Mutating a minibinder against UPF0102 protein DEF51_54115

The target is UPF0102 protein DEF51_54115, from Myxococcota.

Target sequence: MGRHRVGGGRDLRSRQARAADKRALGARAEAIVAAELERRGCLIVARNARVGRLEIDIVARRGRLAIFCEVRARARSGGFSPLETIDEAKTERIRRAAVGWMSAHGWPGISARFDAAAVTFDSPEGEIDYLEDAF

Starting binder sequence: MDEYERSVLKHLKGEGKKIFIELEKNRRIQRKIQKKIVILKKLSKNDPKFQKELEKAEKEYEEVKKIIKELKEKEENL

Predicted structure:
Amino acid sequence: MGRHRVGGGRDLRSRQARAADKRALGARAEAIVAAELERRGCLIVARNARVGRLEIDIVARRGRLAIFCEVRARARSGGFSPLETIDEAKTERIRRAAVGWMSAHGWPGISARFDAAAVTFDSPEGEIDYLEDAF
Amino acid sequence: MDEYERSVLKHLKGEGKKIFIELEKNRRIQRKIQKKIVILKKLSKNDPKFQKELEKAEKEYEEVKKIIKELKEKEENL
């Protein structure tokens, strides 16, 4: 008779639940940052925009300025800035993807800005740490 | 110079081109200083002798941030 692991099903469900919680936290953070950009006079053009294999969290526009914003969610403060969480290889890819995005959407002559935001959920509302010109 | 910078420079001449080059230069400097500040904050929590270096880096960050703000204002007025 083979051994059956009684707790195995619960362990998988626990890991799946934590992953789903993290994805939900990320989506909440993106919504909060998008709302903040709208308060700043931006039009949200896309969320989770795909350019090739890259996904850009938020694409926004304010007049002739395009904003490409990367968003990080944290359940608690870690004392770190959004810049620590974005490596240089990823930032280079996002900057390249922005060229492709603007070309595909007929945005010649629009300036781009590359921002980063972190949302920390020490409280349910979340606190935004927003950094213009992050990369 | 990356692909984004090349794309923008194709459309710029004269003063606008000079301003963009300076903006990108200072944005790179700002990013380097920010990474240094993150490291120094971690170090100073465990060793107060890094506090002076942290304060110096924070001052440098504010200086480059001001330069970027001024360059963005010049760009808007073109």

Effects on binding are judged from computed models of the complex, so neither structures nor outcomes are measured.

Is the V38I version of the binder predicted to be a better binder than the starting design? No, the two are on par. In the binder's second helix, V38 rests against target E84. Isoleucine keeps that contact and also reaches target S81, to no evident benefit. The starting design remains the baseline, the best design so far, on which each new mutant is built.

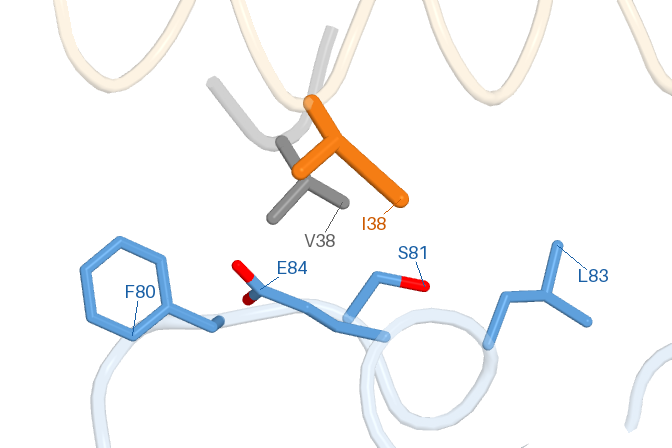
V38I beside target F80, S81, L83 and E84, with the old side chain gray, the new one orange and target residues blue. Throughout, dashed lines are the polar contacts of just the one model drawn; the description keeps to bonds found in a majority of the models.

Does R27K improve or worsen predicted binding to the target? It improves it. Arginine and lysine at this second-helix position both lie against target D133 and form a salt bridge with it. Elsewhere, binder H11 gains contact with target P108, while binder Y4 loses target R95 and V99, and binder E24 loses its salt bridge to R95. These changes do not readily explain the gain. R27K joins the baseline.

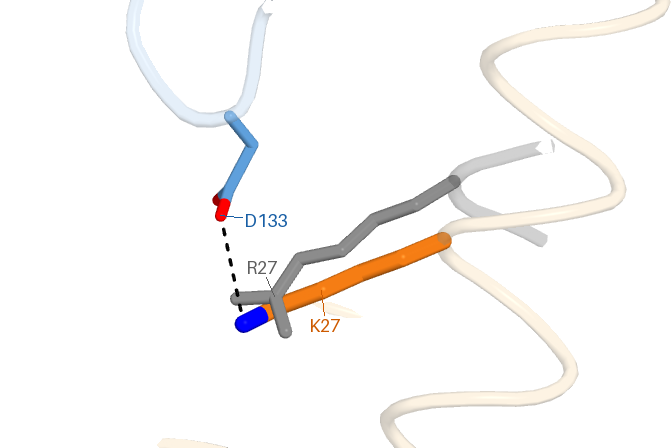
R27K beside target D133.

Is the Q34H/K72E/E75F mutant expected to bind more tightly than the baseline? Yes, far more tightly. In the second helix, H34 meets target L131 where Q34 met target L83. In the third, E75 only grazed target S111, whereas F75 settles against target I110 and S111, a patch that plausibly suits a nonpolar ring better than a charge. K72E looks unfavorable, since it replaces a salt bridge to target D133 with two neighboring negative charges. Binder V8 and F20 also gain contacts, and binder K27 forms a hydrogen bond to the backbone of target A112. No single mutation can take the credit, and all three are carried forward.

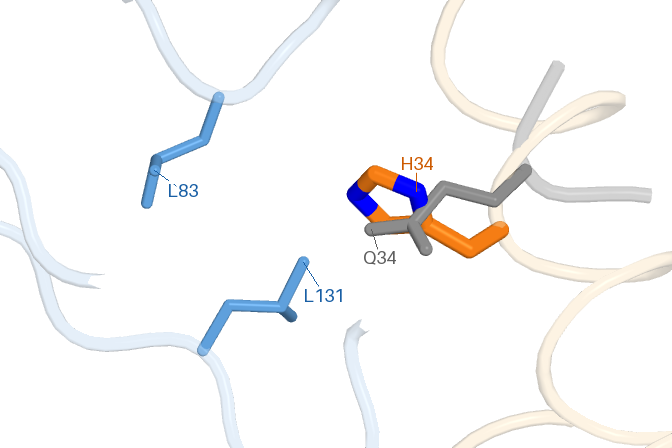
Q34H with target L83 and L131.

Does D2N/Y61I make this a weaker binder in the models? Yes, much weaker. Near the binder's N terminus, D2 forms a salt bridge with target R95, which neutral asparagine can only lean against. The bridge from binder E5 to the same arginine disappears too. In the third helix, Y61I removes a light touch on target L131 and E132. Lost charge pairing is a plausible cause, though Y61I may contribute.

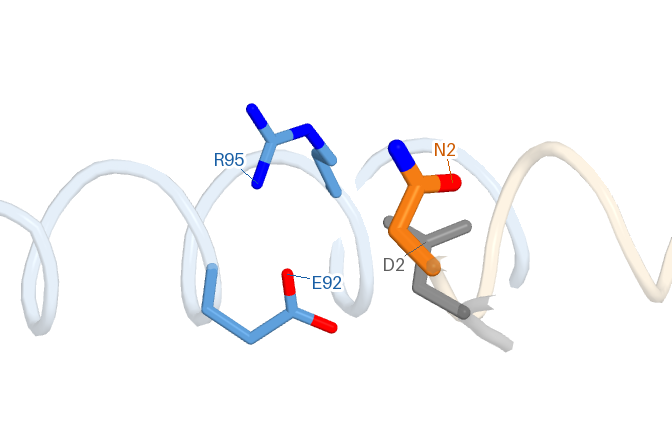
D2N near target E92 and R95.

Is the E3K/Y4L/I68F version predicted to be a better binder than the baseline? No, it is a far poorer one. In the baseline's first helix, E3 lies against target R96, while Y4 contacts target A112 and F114 and hydrogen-bonds to the A112 backbone. I68, in the third helix, just brushes target D133. The mutant cannot be placed reliably on the target, so its contacts are unknown. Losing the tyrosine's ring and hydroxyl could hurt, as could bringing lysine near an arginine.

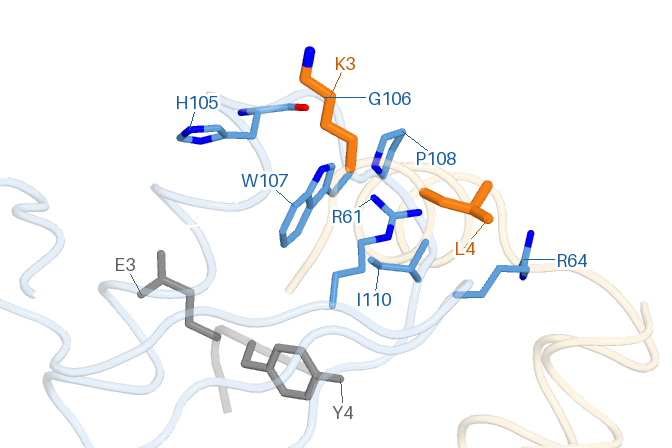
Y4L and E3K, with the mutant laid onto the baseline's pose and target R61, R64, H105, G106, W107, P108 and I110 drawn.

Does H11F/L12N improve or worsen modelled binding? It worsens it greatly. At the end of the binder's first helix, H11 sits against target P108 and G109, and the loop residue L12 skims that glycine. The mutant adopts a different pose, with F11 on target M102 and S103 and N12 hydrogen-bonded to the S103 backbone. These new contacts apparently do not make up for leaving the old arrangement.

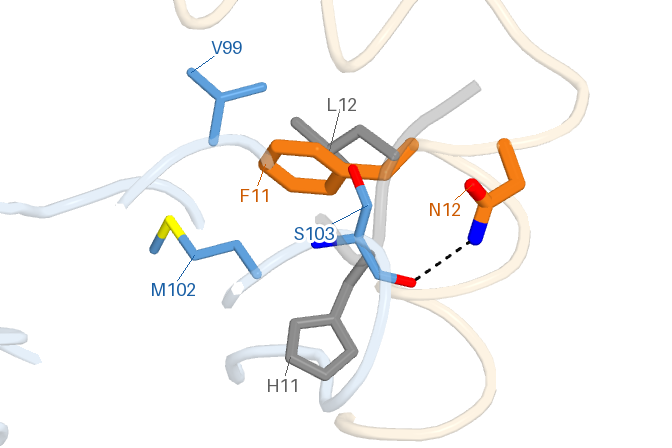
H11F and L12N near target V99, M102 and S103, with the old binder laid onto the new pose.

Is the D2E/I68H mutant computed to bind more tightly than the baseline? No, binding is much weaker. Binder E2 keeps the salt bridge to target R95, H68 adds a hydrogen bond to target D133, and the third helix gains contacts with target G63, R64 and R113. The first helix, however, loses the links from E5, S7 and H11 to target R95, V99 and G109, respectively. Those losses may outweigh the gains.

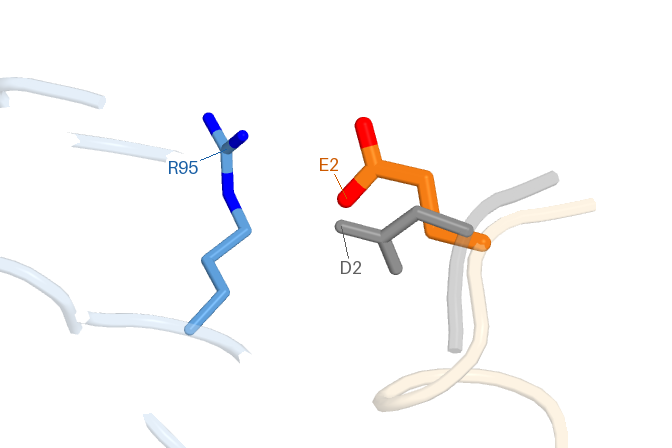
D2E beside target R95.

Does E3K/V8Y weaken predicted binding? Yes, it does. Both positions lie in the first helix. K3 stays against target R96, now positive beside positive, and also reaches target V99. Y8 extends the valine's contact with target G109 to I110 and S111. Meanwhile, binder F20 loses target S111 and binder K27 loses its hydrogen bond to target A112, which suggests that the bulky tyrosine displaces useful neighbors.

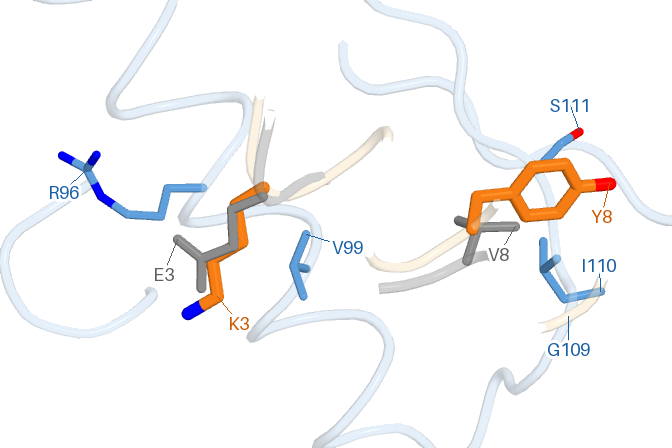
V8Y and E3K with target R96, V99, G109, I110 and S111.

Is the K27R/I68L version expected to be a better binder than the baseline? Yes, it is the better binder. The restored R27 keeps the lysine's interactions with target A112 and D133 and also lies against target R113. L68, like isoleucine, only grazes target D133. Further along the third helix, E72 gains a salt bridge to target R113, F75 reaches target R64 and E76 meets target G63. Those three contacts also appear with D2E/I68H, so they do not guarantee a gain. Since lysine is favored in the starting design, either the preference at position 27 depends on its surroundings or I68L supplies the benefit. Both mutations enter the baseline.

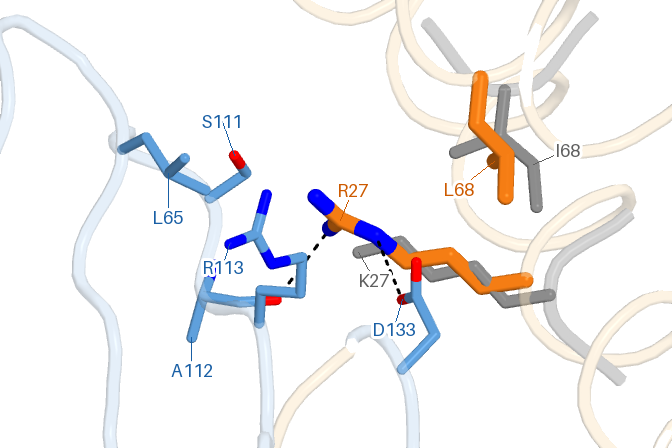
K27R and I68L with target L65, S111, A112, R113 and D133.

Does E3A/L23Y improve or worsen computed binding? It worsens it sharply. Alanine gives up the salt bridge that binder E3 now makes with target R96. In the second helix, L23 scarcely reaches target S111, whereas Y23 hydrogen-bonds to target D133. Binder F75 also loses target I110. The new hydrogen bond seems a poor exchange for the lost charge pair and nonpolar contact.

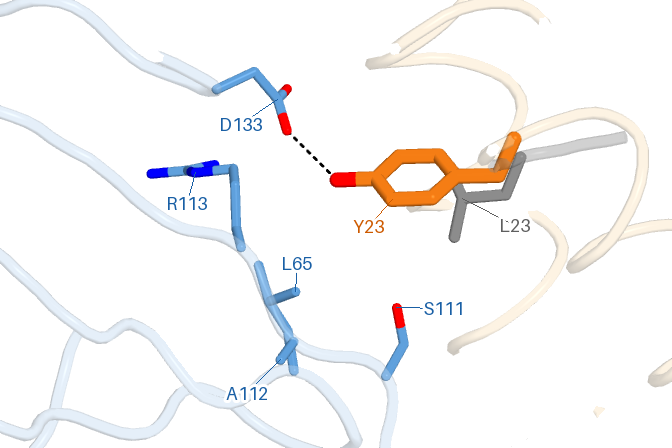
L23Y with target L65, S111, A112, R113 and D133.

Is the R31L/E76R mutant predicted to bind more tightly than the baseline? No, far more weakly. In the second helix, R31L removes a positive charge near target R95 and keeps contact with target F135, but loses target A134. Binder E76 fits against target G63 and R64, with hydrogen bonds to R64. R76 gives these up and sits near target R62, where repulsion may add to the cost.

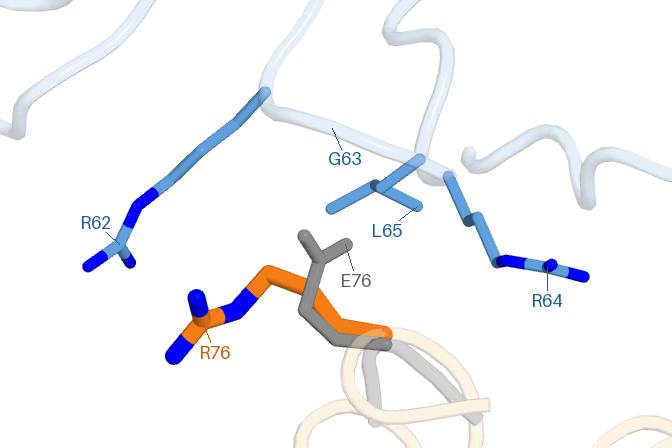
E76R beside target R62, G63, R64 and L65.

Does L23F/E76L make this a weaker binder in the predictions? Yes, by a wide margin. F23 is larger than leucine but makes only glancing contacts with target S111, A112 and D133. L76 rests on target R62 and lacks the glutamate's hydrogen bonds to target R64. Binder Y4 and E24 regain contacts, but V8, R27 and F75 lose target G109, R113 and I110, respectively. Extra bulk at position 23 may unsettle the fit, as L23Y also hints.

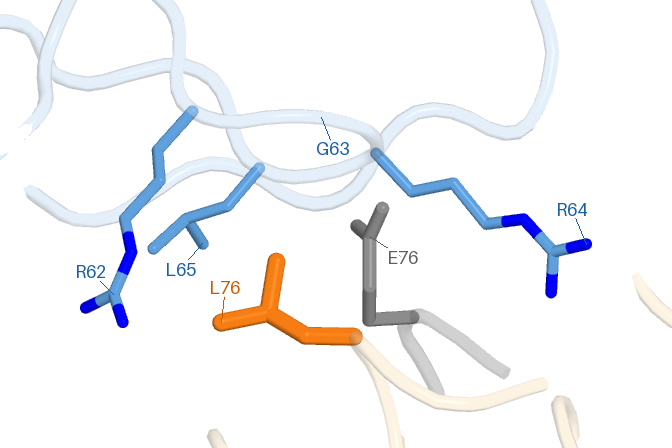
E76L beside target R62, G63, R64 and L65.

Is the L23S/R31G version modelled as a better binder than the baseline? No, it is a poorer one. Neither small residue keeps a steady hold on the target. Glycine removes the arginine's contacts with target A134 and F135, and binder R27 loses its hydrogen bond to target A112. Relieving the like-charge pairing with target R95 again fails to rescue a mutant, perhaps because the packing of R31 matters more. Glycine also tends to destabilize helices.

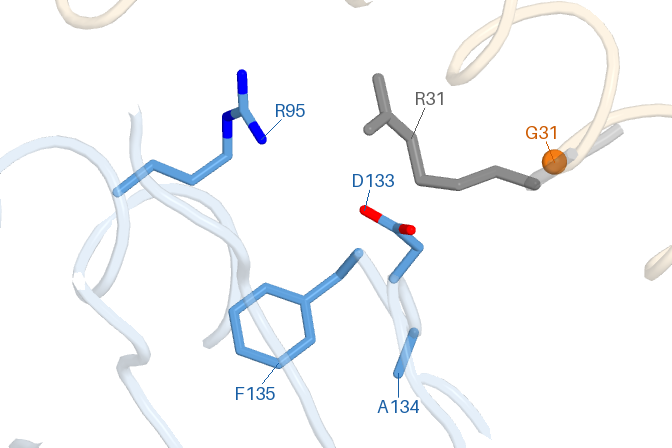
R31G with target R95, D133, A134 and F135.

Does D2E/Y4D/E5L improve or worsen predicted binding? It worsens it. Binder positions 2 and 5 both lose their salt bridges to target R95. D4 touches target V99 but replaces none of the tyrosine's interactions with target A112 and F114, and binder S7 slips off V99. The first helix sheds so much at once that the cost cannot be assigned to one mutation.

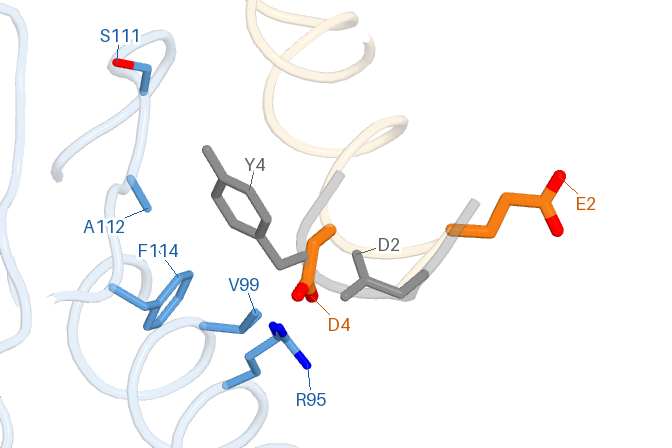
Y4D and D2E with target R95, V99, S111, A112 and F114.

Is the F20N/F75W/L78Q mutant expected to bind more tightly than the baseline? No, binding is far weaker. In the baseline, F20 of the second helix and F75 of the third both meet target S111, F75 also covers target R64 and I110, and the terminal L78 brushes R64. In the mutant the pose shifts, and none of the new residues makes steady contact. Asparagine may be too small and polar for its site, or tryptophan too large for its own.

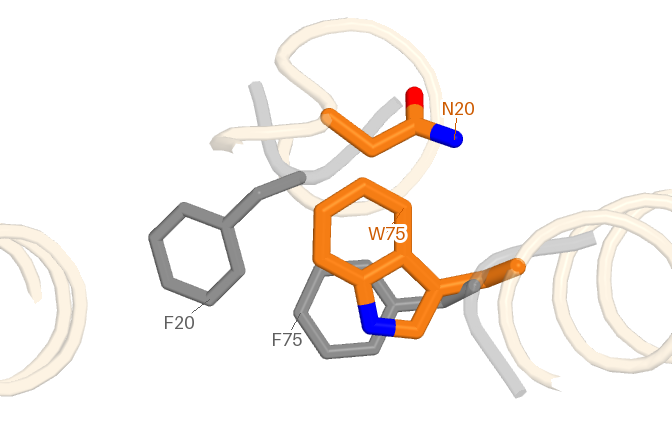
F75W and F20N, with the old binder laid onto the new pose and no target residue close enough to draw.

Does H11A/K35R weaken modelled binding? No, it is essentially unchanged. A11 keeps the histidine's contact with target P108 but loses target G109. In the second helix, K35 forms a salt bridge with target E88, whereas R35 finds no steady partner. Both lost interactions appear dispensable here, and the baseline stays as it is.

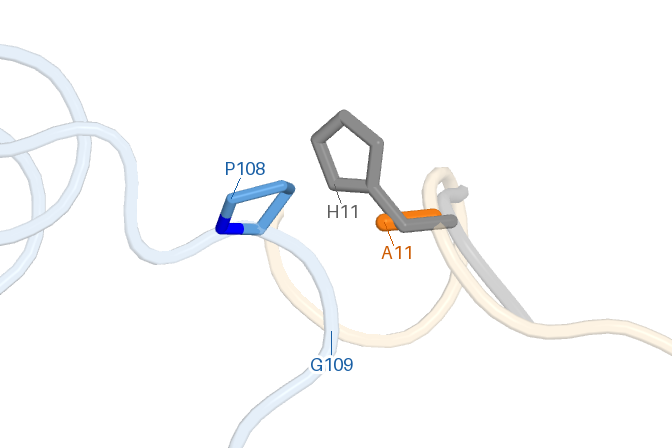
H11A beside target P108 and G109.

Is the Y61F/E76S version predicted to be a better binder than the baseline? No, they are on par. F61 sits more fully against target L131 than the tyrosine does, while S76 loses the glutamate's hydrogen bonds and only skims target R64. The effects may cancel, or both may be small, so lost hydrogen bonds alone need not explain the mutants containing E76R and E76L. Neither mutation is kept.

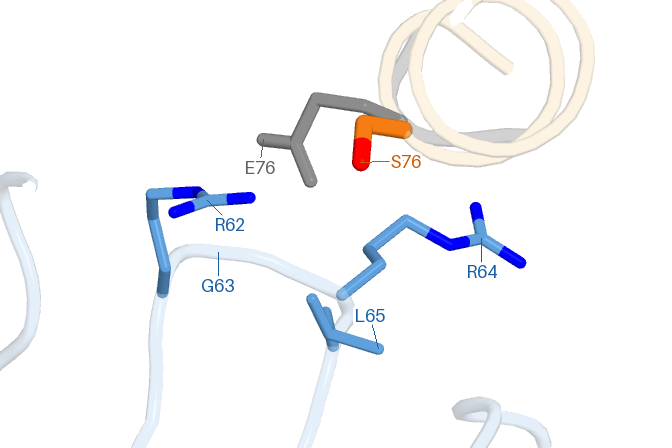
E76S beside target R62, G63, R64 and L65.

Does Y4E improve or worsen computed binding? It worsens it severely. The models find no dependable placement for this mutant, so there are no new contacts to read. Because the mutation stands alone, the loss traces to binder position 4. Glutamate probably cannot reproduce the tyrosine's fit against target A112 and F114 together with its hydrogen bond to the A112 backbone.

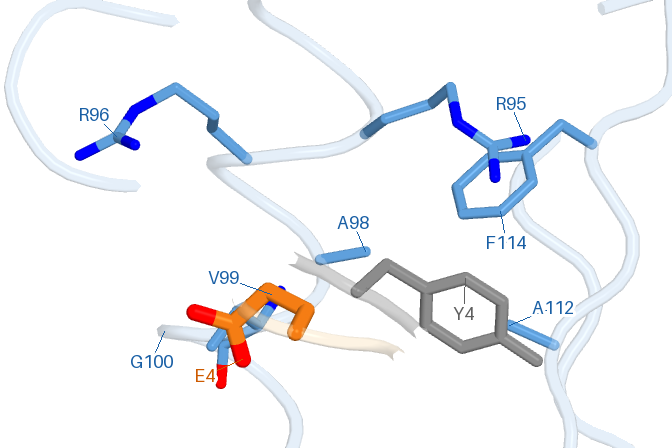
Y4E, with the mutant laid onto the baseline's pose near target R95, R96, A98, V99, G100, A112 and F114.

Is the L78Q mutant predicted to bind more tightly than the baseline? No, binding is about the same. Either residue at the binder's C terminus only grazes target R64, and a backbone hydrogen bond to that arginine passes from binder E76 to F75. This points to F20N, F75W or both as the likelier trouble in F20N/F75W/L78Q. The mutation is not kept.

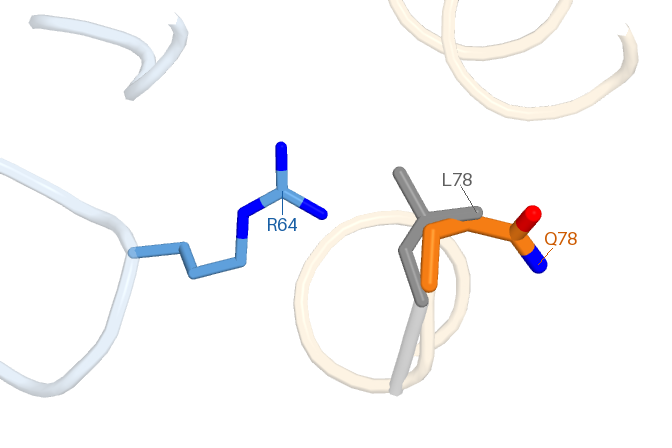
L78Q beside target R64.

The best design overall is the baseline reached with K27R/I68L, and it is predicted to bind far better than the start. With position 27 back to arginine, its net mutations are Q34H/I68L/K72E/E75F.

Final binder sequence: MDEYERSVLKHLKGEGKKIFIELEKNRRIQRKIHKKIVILKKLSKNDPKFQKELEKAEKEYEEVKKILKELEEKFENL

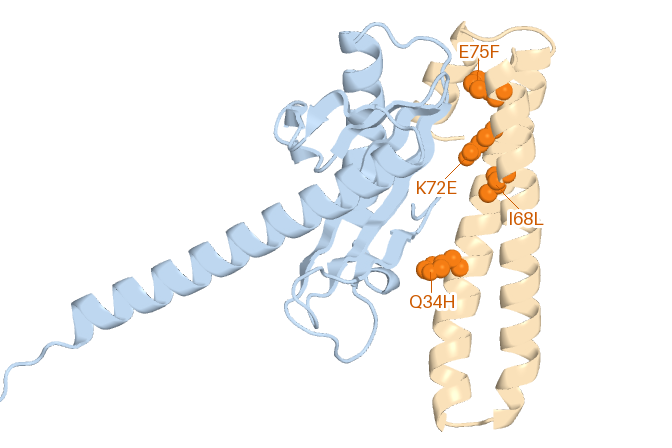
The final complex, with the target pale blue, the binder pale orange and the side chains that differ from the start shown as orange spheres.

The predictions favor a binder that covers the target from P108 to F114. The clearest requirement is tyrosine at binder position 4, packed against target A112 and F114 and hydrogen-bonded to the backbone. Phenylalanines at binder positions 20 and 75 appear to suit the surface around target I110 and S111, although that evidence comes from combined mutations.

Around this core, the models favor acidic binder residues D2, E3 and E5 facing target R95 and R96, a long positive side chain at position 27 for target D133, and arginine at 31 against target A134 and F135. Binder H34, L68 and E72 belong to favored combinations but are never tested alone. Binder positions 35, 38 and 78 tolerate the replacements tried, and 76 accepts serine alongside Y61F.

Above all, the predictions argue against replacing binder Y4. Less certainly, they disfavor stripping the N-terminal acids, putting larger aromatic rings at binder positions 8, 11, 23 or 75, and placing arginine or leucine at 76. An added contact is worth judging by what the rest of the interface loses when it forms.